Designing a minibinder against a Jonquetella Sel1 repeat protein

The starting design is a helical minibinder of 94 residues, aimed at a Sel1 repeat protein from Jonquetella, possibly a single domain of it.

Target sequence: MYELGIGVPKDRTKAAELCVKSAEGNDSDAQIHLSVMYYSGDGVPQDMTRTYYWACRALLAGNKKADNLKKRAEERLEAETVGVLASQAQEDHRLAQAQTR

Starting design: MAKKAGSGKASKEERRKYRKILRAIRAYMRILLKLMKKTKGDSIKSEELMDALLDLVDIYQELKRGRYNPKQFRKAIRLLKKVRALIKAAKRKQ

Folding the sequences together gives this model.
């Protein structure tokens, strides 16, 4: 079982709900989609914390497309916050990789 | 070159163009997201689609925050043309 952290989208939009489930299961395309949603503020309030977190998850899953997304979010966050988010993303990736459950 | 960036009153027509370009940018952002989902597989095209998407978001936010800025408006138009071509190329590969 893993934690989503702050600002879990619980809204009724079909795309957001499906995207969150896939992203939690280490689907790197879904993780990028969530990161972009938070970057743009489309359908959710803009949130660079969640942008950075999901970009980190996507990079850990091998999706290099998240590199610029991570970098752009990082520029808008405090260094301490970046460190905490990177550590959280690494742990959550590891837990999801063990996800046979 | 009569126009300077960052100065100028927004006429009724200019505000209308501004709203139209912002609407177009949002539409292209959605299209790019869909295409990236379909072009799964770590291709260079997926990376180019991502960079284009982030550039659209950045210019969108800048246009929304700032006062009317002809320089940024022209930059947005150039970006939209580039994105349109990228989308067309991505769909051809299907």

The binder rests mainly on its second helix. There M50, L53, L54 and V57 cover a patch including the target's V36, Y39 and L69, while D55 and D58 form salt bridges with the target's R72. From the first helix, R26 pairs with the target's D42 and L33 lies against its H33.

All structures and mutation effects here come from a model's predictions, not from measurement. Each variant is built on and compared with the working design, the best so far. Mutations always refer to the binder.

Variant 1. Problem: S46 rests against the target's K65, and D58 hydrogen-bonds to the target's Y39 and pairs with its R72 and R76. What does S46R+D58E do? Solution: Computed binding goes down sharply, and the model finds no reliable pose. Arginine may be repelled by K65, or the longer glutamate may fit its partners poorly; the effects cannot be separated. The starting design stays.

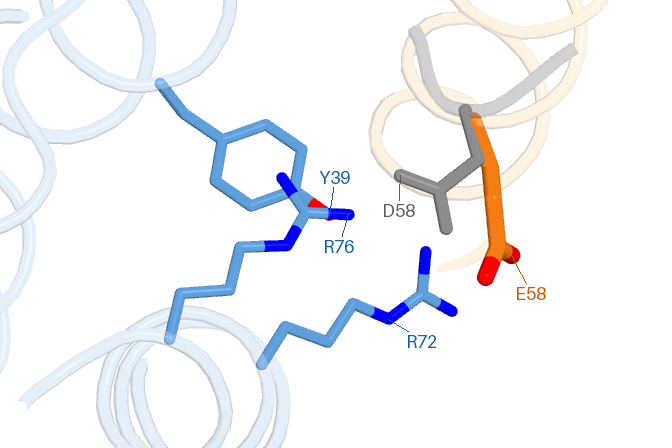
D58E, overlaid on the earlier pose near the target's Y39, R72 and R76, with the old side chain gray, the new one orange and target residues blue. Throughout, dashed lines are the polar contacts of just the one model drawn; the discussion ignores those that don't recur across predictions.

Variant 2. Problem: Loop residue S7 has no lasting target contact, while Q61 in the second helix hydrogen-bonds to the backbone of the target's S40. How does S7V+Q61R fare? Solution: It is a predicted gain and becomes the working design. R61 keeps the hydrogen bond and also lies against the target's S40 and Q46, while V7 makes no steady contact. Arginine's reach is a plausible cause, though it is not tested alone.

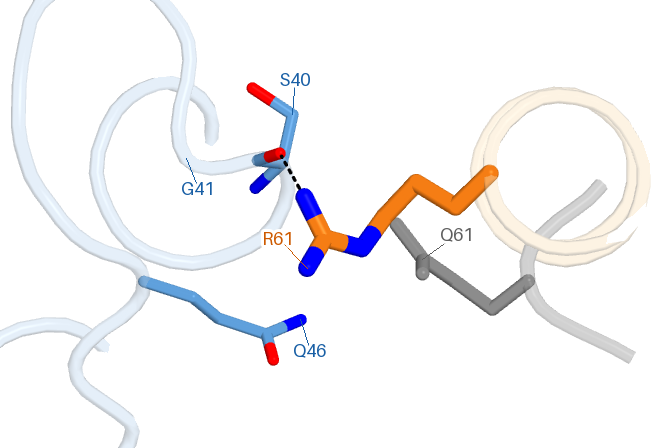
Q61R with the target's S40, G41 and Q46.

Variant 3. Problem: Along the second helix, L54 sits against the target's Y39, L69 and R72, Y60 against its L4, and R61 against its S40 and Q46. What follows from L54I+Y60H+R61V? Solution: A large predicted loss follows, and the pose shifts. I54 meets the target's N68 and L69, H60 only grazes S40, and V61 lies on Y39 without the hydrogen bond to S40. Any of these changes could unseat the helix, and none is kept.

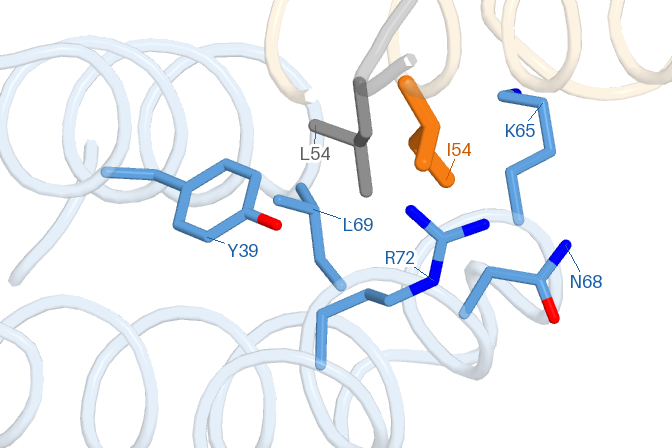
L54I among the target's Y39, K65, N68, L69 and R72.

Variant 4. Problem: D51 hydrogen-bonds to the target's N68 and forms a salt bridge with its R72; A52 beside it and I77 in the third helix have no steady target contact. What is expected of D51K+A52G+I77V? Solution: The set is predicted to diminish binding greatly and is dropped. K51 puts a positive charge near R72, while G52 and V77 stay off the target. Repulsion may contribute here, but glycine can also loosen a helix, and the smaller valine may weaken the fold.

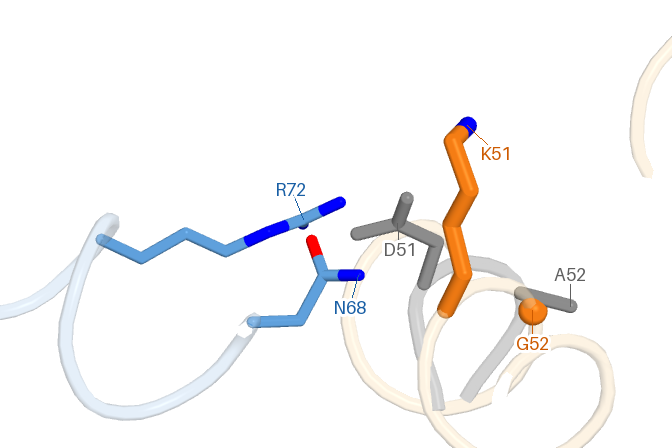
D51K and A52G near the target's N68 and R72.

Variant 5. Problem: D58 still engages the target's Y39, R72 and R76. What happens with D58N alone? Solution: Computed binding goes down steeply, with no dependable pose, so D58 stays. Asparagine is about the size of aspartate but neutral, which suggests that the negative charge facing the arginines matters.

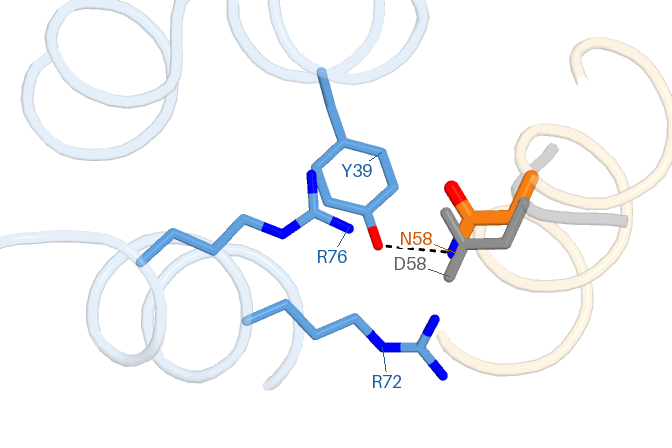
D58N with the target's Y39, R72 and R76.

Variant 6. Problem: G41, in the loop between the first two helices, makes no stable target contact. What does G41D bring? Solution: It is predicted to boost binding and is carried forward. D41 brushes the target's G62, N63 and K65, and the binder's T39 gains a backbone hydrogen bond with K65. Replacing flexible glycine may settle the loop against the target; no salt bridge appears.

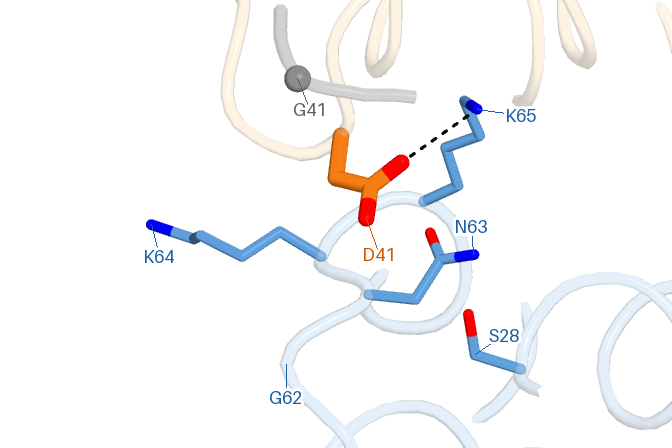
G41D near the target's G62, N63, K64 and K65, with the old binder overlaid on the new pose.

Variant 7. Problem: R30 in the first helix lightly touches the target's E3, L4 and G5, and D41 skims its G62, N63 and K65. How does R30I+D41S compare? Solution: The pair is computed to be unfavorable and is set aside. S41 hydrogen-bonds to the backbone of the target's G62 and rests on N63 and K64, while I30 only grazes E3. The binder's R26 and M50 lose their packing on L4 and V36, respectively. Those losses may outweigh the new bond, but neither mutation can be singled out.

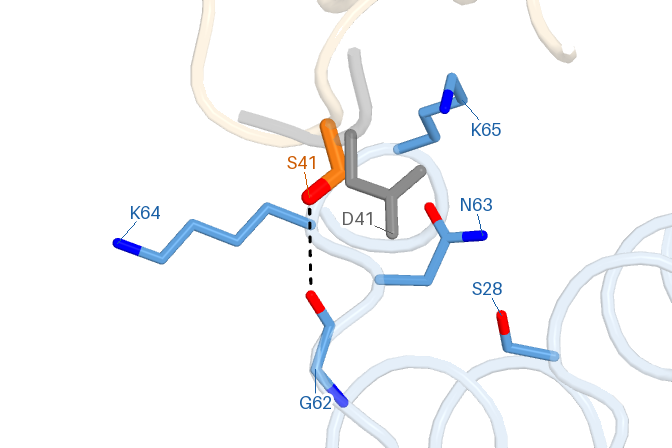
D41S beside the target's G62, N63, K64 and K65.

Variant 8. Problem: M50 lies against the target's V36, K65 and L69, and L54 against its Y39, L69 and R72. What comes of M50R+L54I? Solution: The predicted loss is severe, with no trustworthy placement, and both mutations are discarded. Arginine would bring positive charge into a largely nonpolar patch beside K65, a likely penalty, though isoleucine may contribute too.

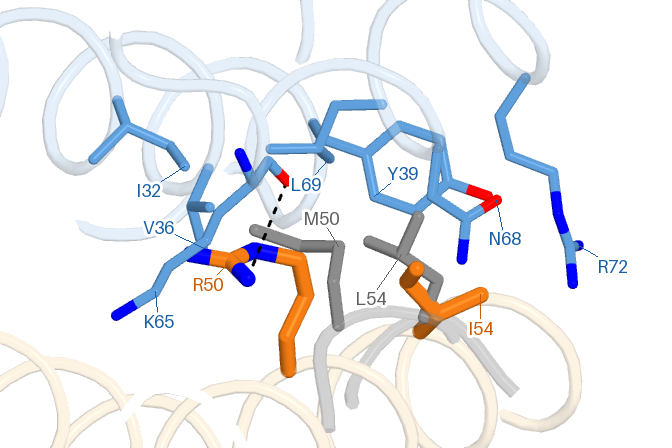
M50R and L54I with the target's V36, Y39, K65, L69 and R72.

Variant 9. Problem: K37 in the first helix just reaches the target's K65, D51 bonds to its N68 and R72, and V57 rests on its Y39 and S40. What does K37M+D51S+V57I do? Solution: Computed binding goes up, making this the working design. M37 packs against the target's D29 and I32 and makes a backbone hydrogen bond with K65. I57 keeps valine's partners, while S51 gives up the salt bridge and only skims N68 and R72. Added nonpolar packing and one less positive charge near K65 may explain the result, but the credit belongs to the set.

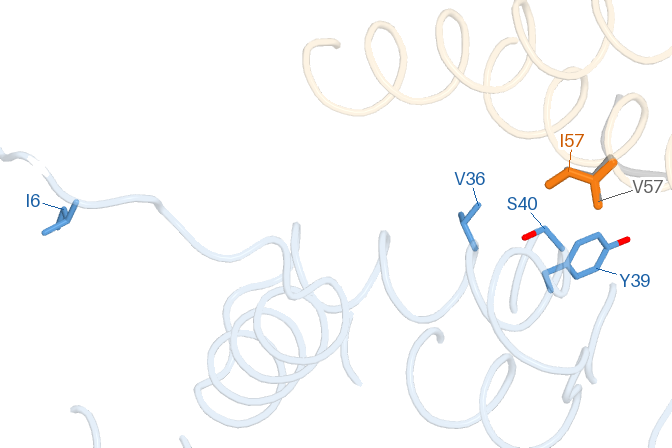
V57I with the target's I6, V36, Y39 and S40.

Variant 10. Problem: M29 in the first helix and D42 in the loop lack steady target contacts, while T39 has a backbone hydrogen bond with the target's K65. How does M29I+T39I+D42E fare? Solution: Computed binding is essentially unchanged, and the working design stands. I29 meets the target's L4 and I6, I39 keeps the backbone bond, and E42 stays clear. The binder's M37 loses its bond with K65, so gains and losses may cancel.

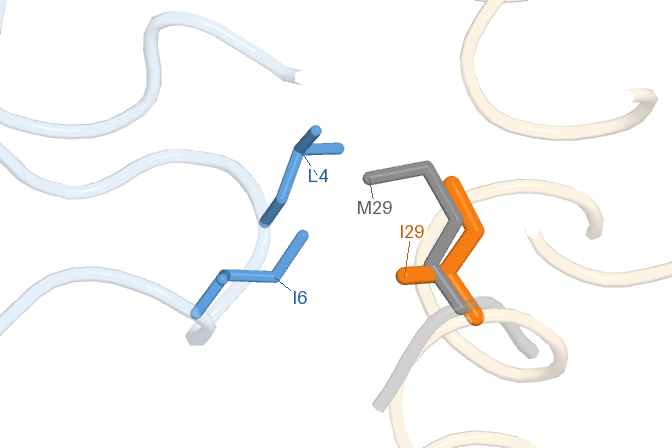
M29I beside the target's L4 and I6.

Variant 11. Problem: L54 now nestles among the target's Y39, N68, L69 and R72. What is the effect of L54H? Solution: It is computed to be strongly unfavorable, and no convincing pose emerges. Histidine's flat, polar ring probably cannot replace leucine's nonpolar fit, so L54 remains.

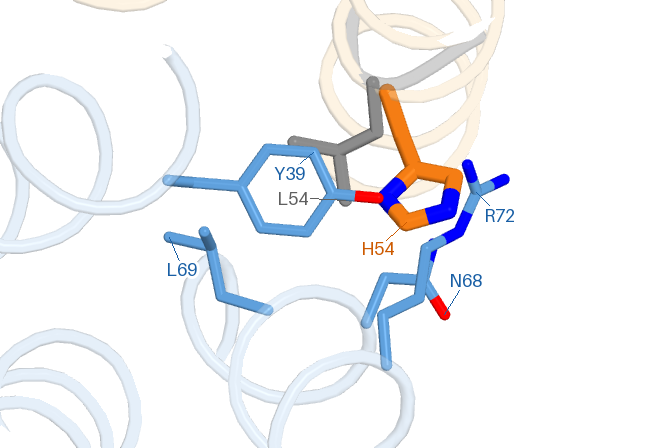
L54H, overlaid on the earlier pose among the target's Y39, N68, L69 and R72.

Variant 12. Problem: L33 leans on the target's H33; in the second helix, E47 grazes the target's N68, and S51 its N68 and R72. What follows from L33T+E47L+S51E? Solution: The result is a predicted loss and is not kept. E51 gains a hydrogen bond to N68 and a salt bridge with R72, but T33 loses contact, L47 touches only lightly, and M37 loses its backbone bond with the target's K65. The new polar bonds apparently fail to offset the other changes.

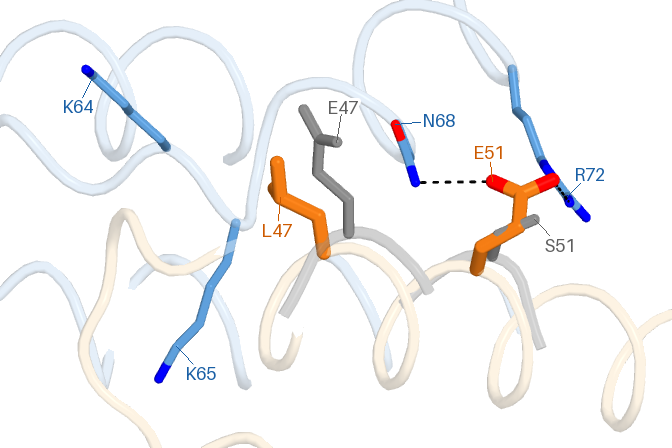
S51E and E47L near the target's K64, K65, N68 and R72.

Variant 13. Problem: M36 in the first helix meets the target's K65 through packing and a backbone hydrogen bond, and S51 skims the target's N68 and R72. What is expected of M36L+S51K? Solution: Predicted binding holds level, and neither mutation is adopted. L36 keeps both interactions, and K51 rests on N68. Lysine is tolerated at 51 in this setting, so its charge may not be the whole explanation for variant 4.

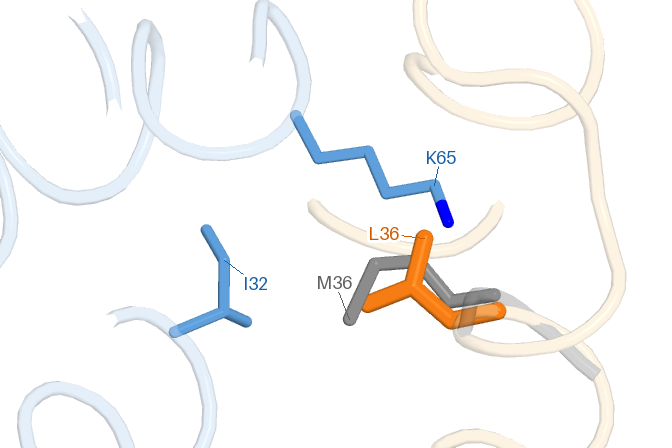
M36L with the target's I32 and K65.

Variant 14. Problem: M36 still packs against the target's K65 and shares a backbone bond with it. What does M36A do? Solution: Computed binding hardly moves, and M36 is retained. Alanine loses the packing but preserves the backbone bond, suggesting that this side chain adds little.

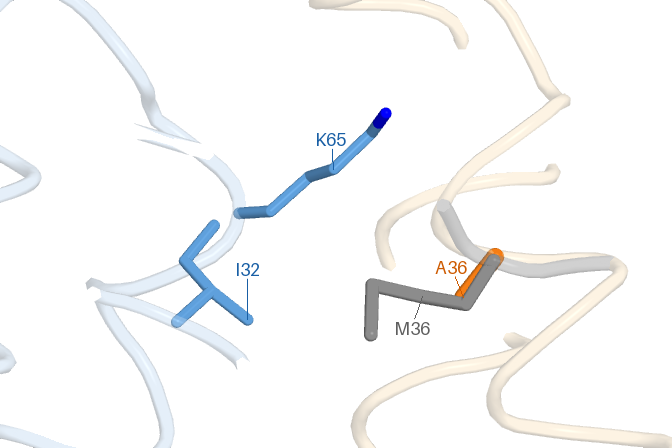
M36A with the target's I32 and K65.

Variant 15. Problem: L54 contacts the target's Y39, N68, L69 and R72. How does L54I fare on its own? Solution: It is predicted to diminish binding, so leucine stays. I54 touches the same residues, and the contacts therefore do not explain the drop. Isoleucine branches closer to the backbone, which may suit the helix or the pocket less well.

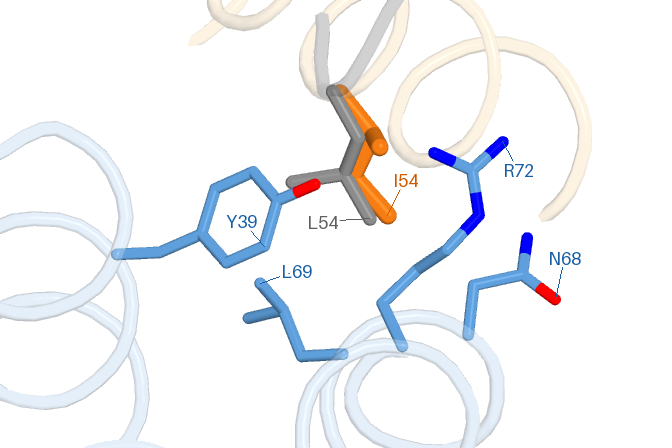
L54I among the target's Y39, N68, L69 and R72.

Variant 16. Problem: D41 now rests on the target's N63 and K65. What happens with D41S alone? Solution: There is no clear predicted change, and D41 stays. Serine keeps the same partners, so the charge seems dispensable. This makes R30I the likelier cause in variant 7, although the working design has changed since then.

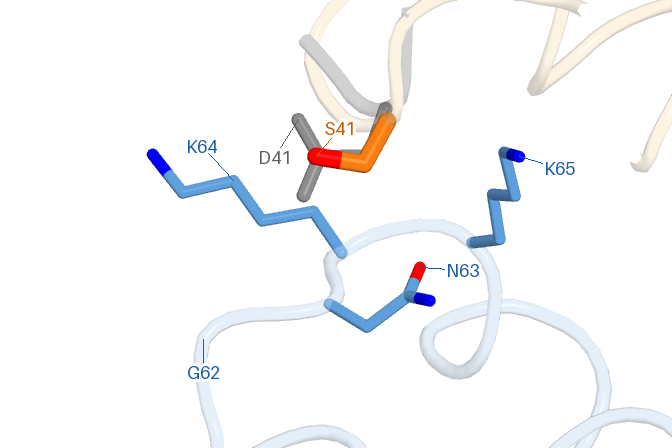
D41S with the target's G62, N63, K64 and K65.

Variant 17. Problem: L54 sits among the target's Y39, N68, L69 and R72, and D55 forms a salt bridge with that arginine. What comes of L54H+D55N? Solution: Computed binding goes down sharply, leaving no reliable pose, and the pair is dropped. L54H does this by itself, so the cost of neutralizing D55 remains unknown.

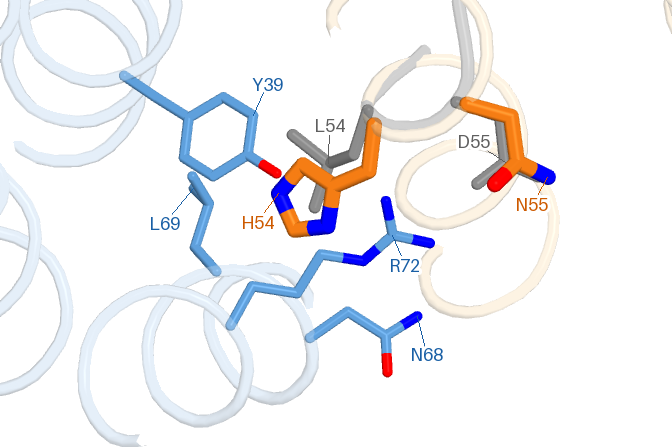
L54H and D55N, overlaid on the earlier pose near the target's Y39, N68, L69 and R72.

The best design overall is variant 9, carrying S7V+K37M+G41D+D51S+V57I+Q61R. Its interface is modelled with confidence, and its predicted binding is far better than that of the start.

Final design: MAKKAGVGKASKEERRKYRKILRAIRAYMRILLKLMMKTKDDSIKSEELMSALLDLIDIYRELKRGRYNPKQFRKAIRLLKKVRALIKAAKRKQ

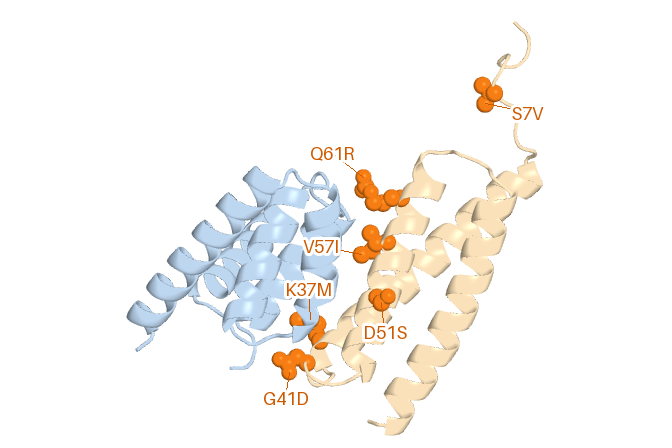
The whole final complex, with the target pale blue, the binder pale orange and side chains that differ from the start as orange spheres.

For this target, the predictions favor a helix that lays nonpolar side chains across the target's V36, Y39 and L69. The binder's M50, L53, L54 and I57 fill that role, with the clearest evidence for leucine at 54. Beside them, aspartate at 58 engages the target's Y39 and R72, and its charge appears necessary. D55 also pairs with R72, though its value is not isolated.

At the edges, the predictions favor aspartate or serine over glycine at binder position 41. Methionine at 37 and arginine at 61 extend the interface, but each arrives with other mutations. Positions 36 and 51 seem tolerant.

The predictions argue against histidine or isoleucine at 54 and asparagine at 58. They also warn, less directly, against glutamate at 58 and against arginine at 46 or 50, next to the target's K65.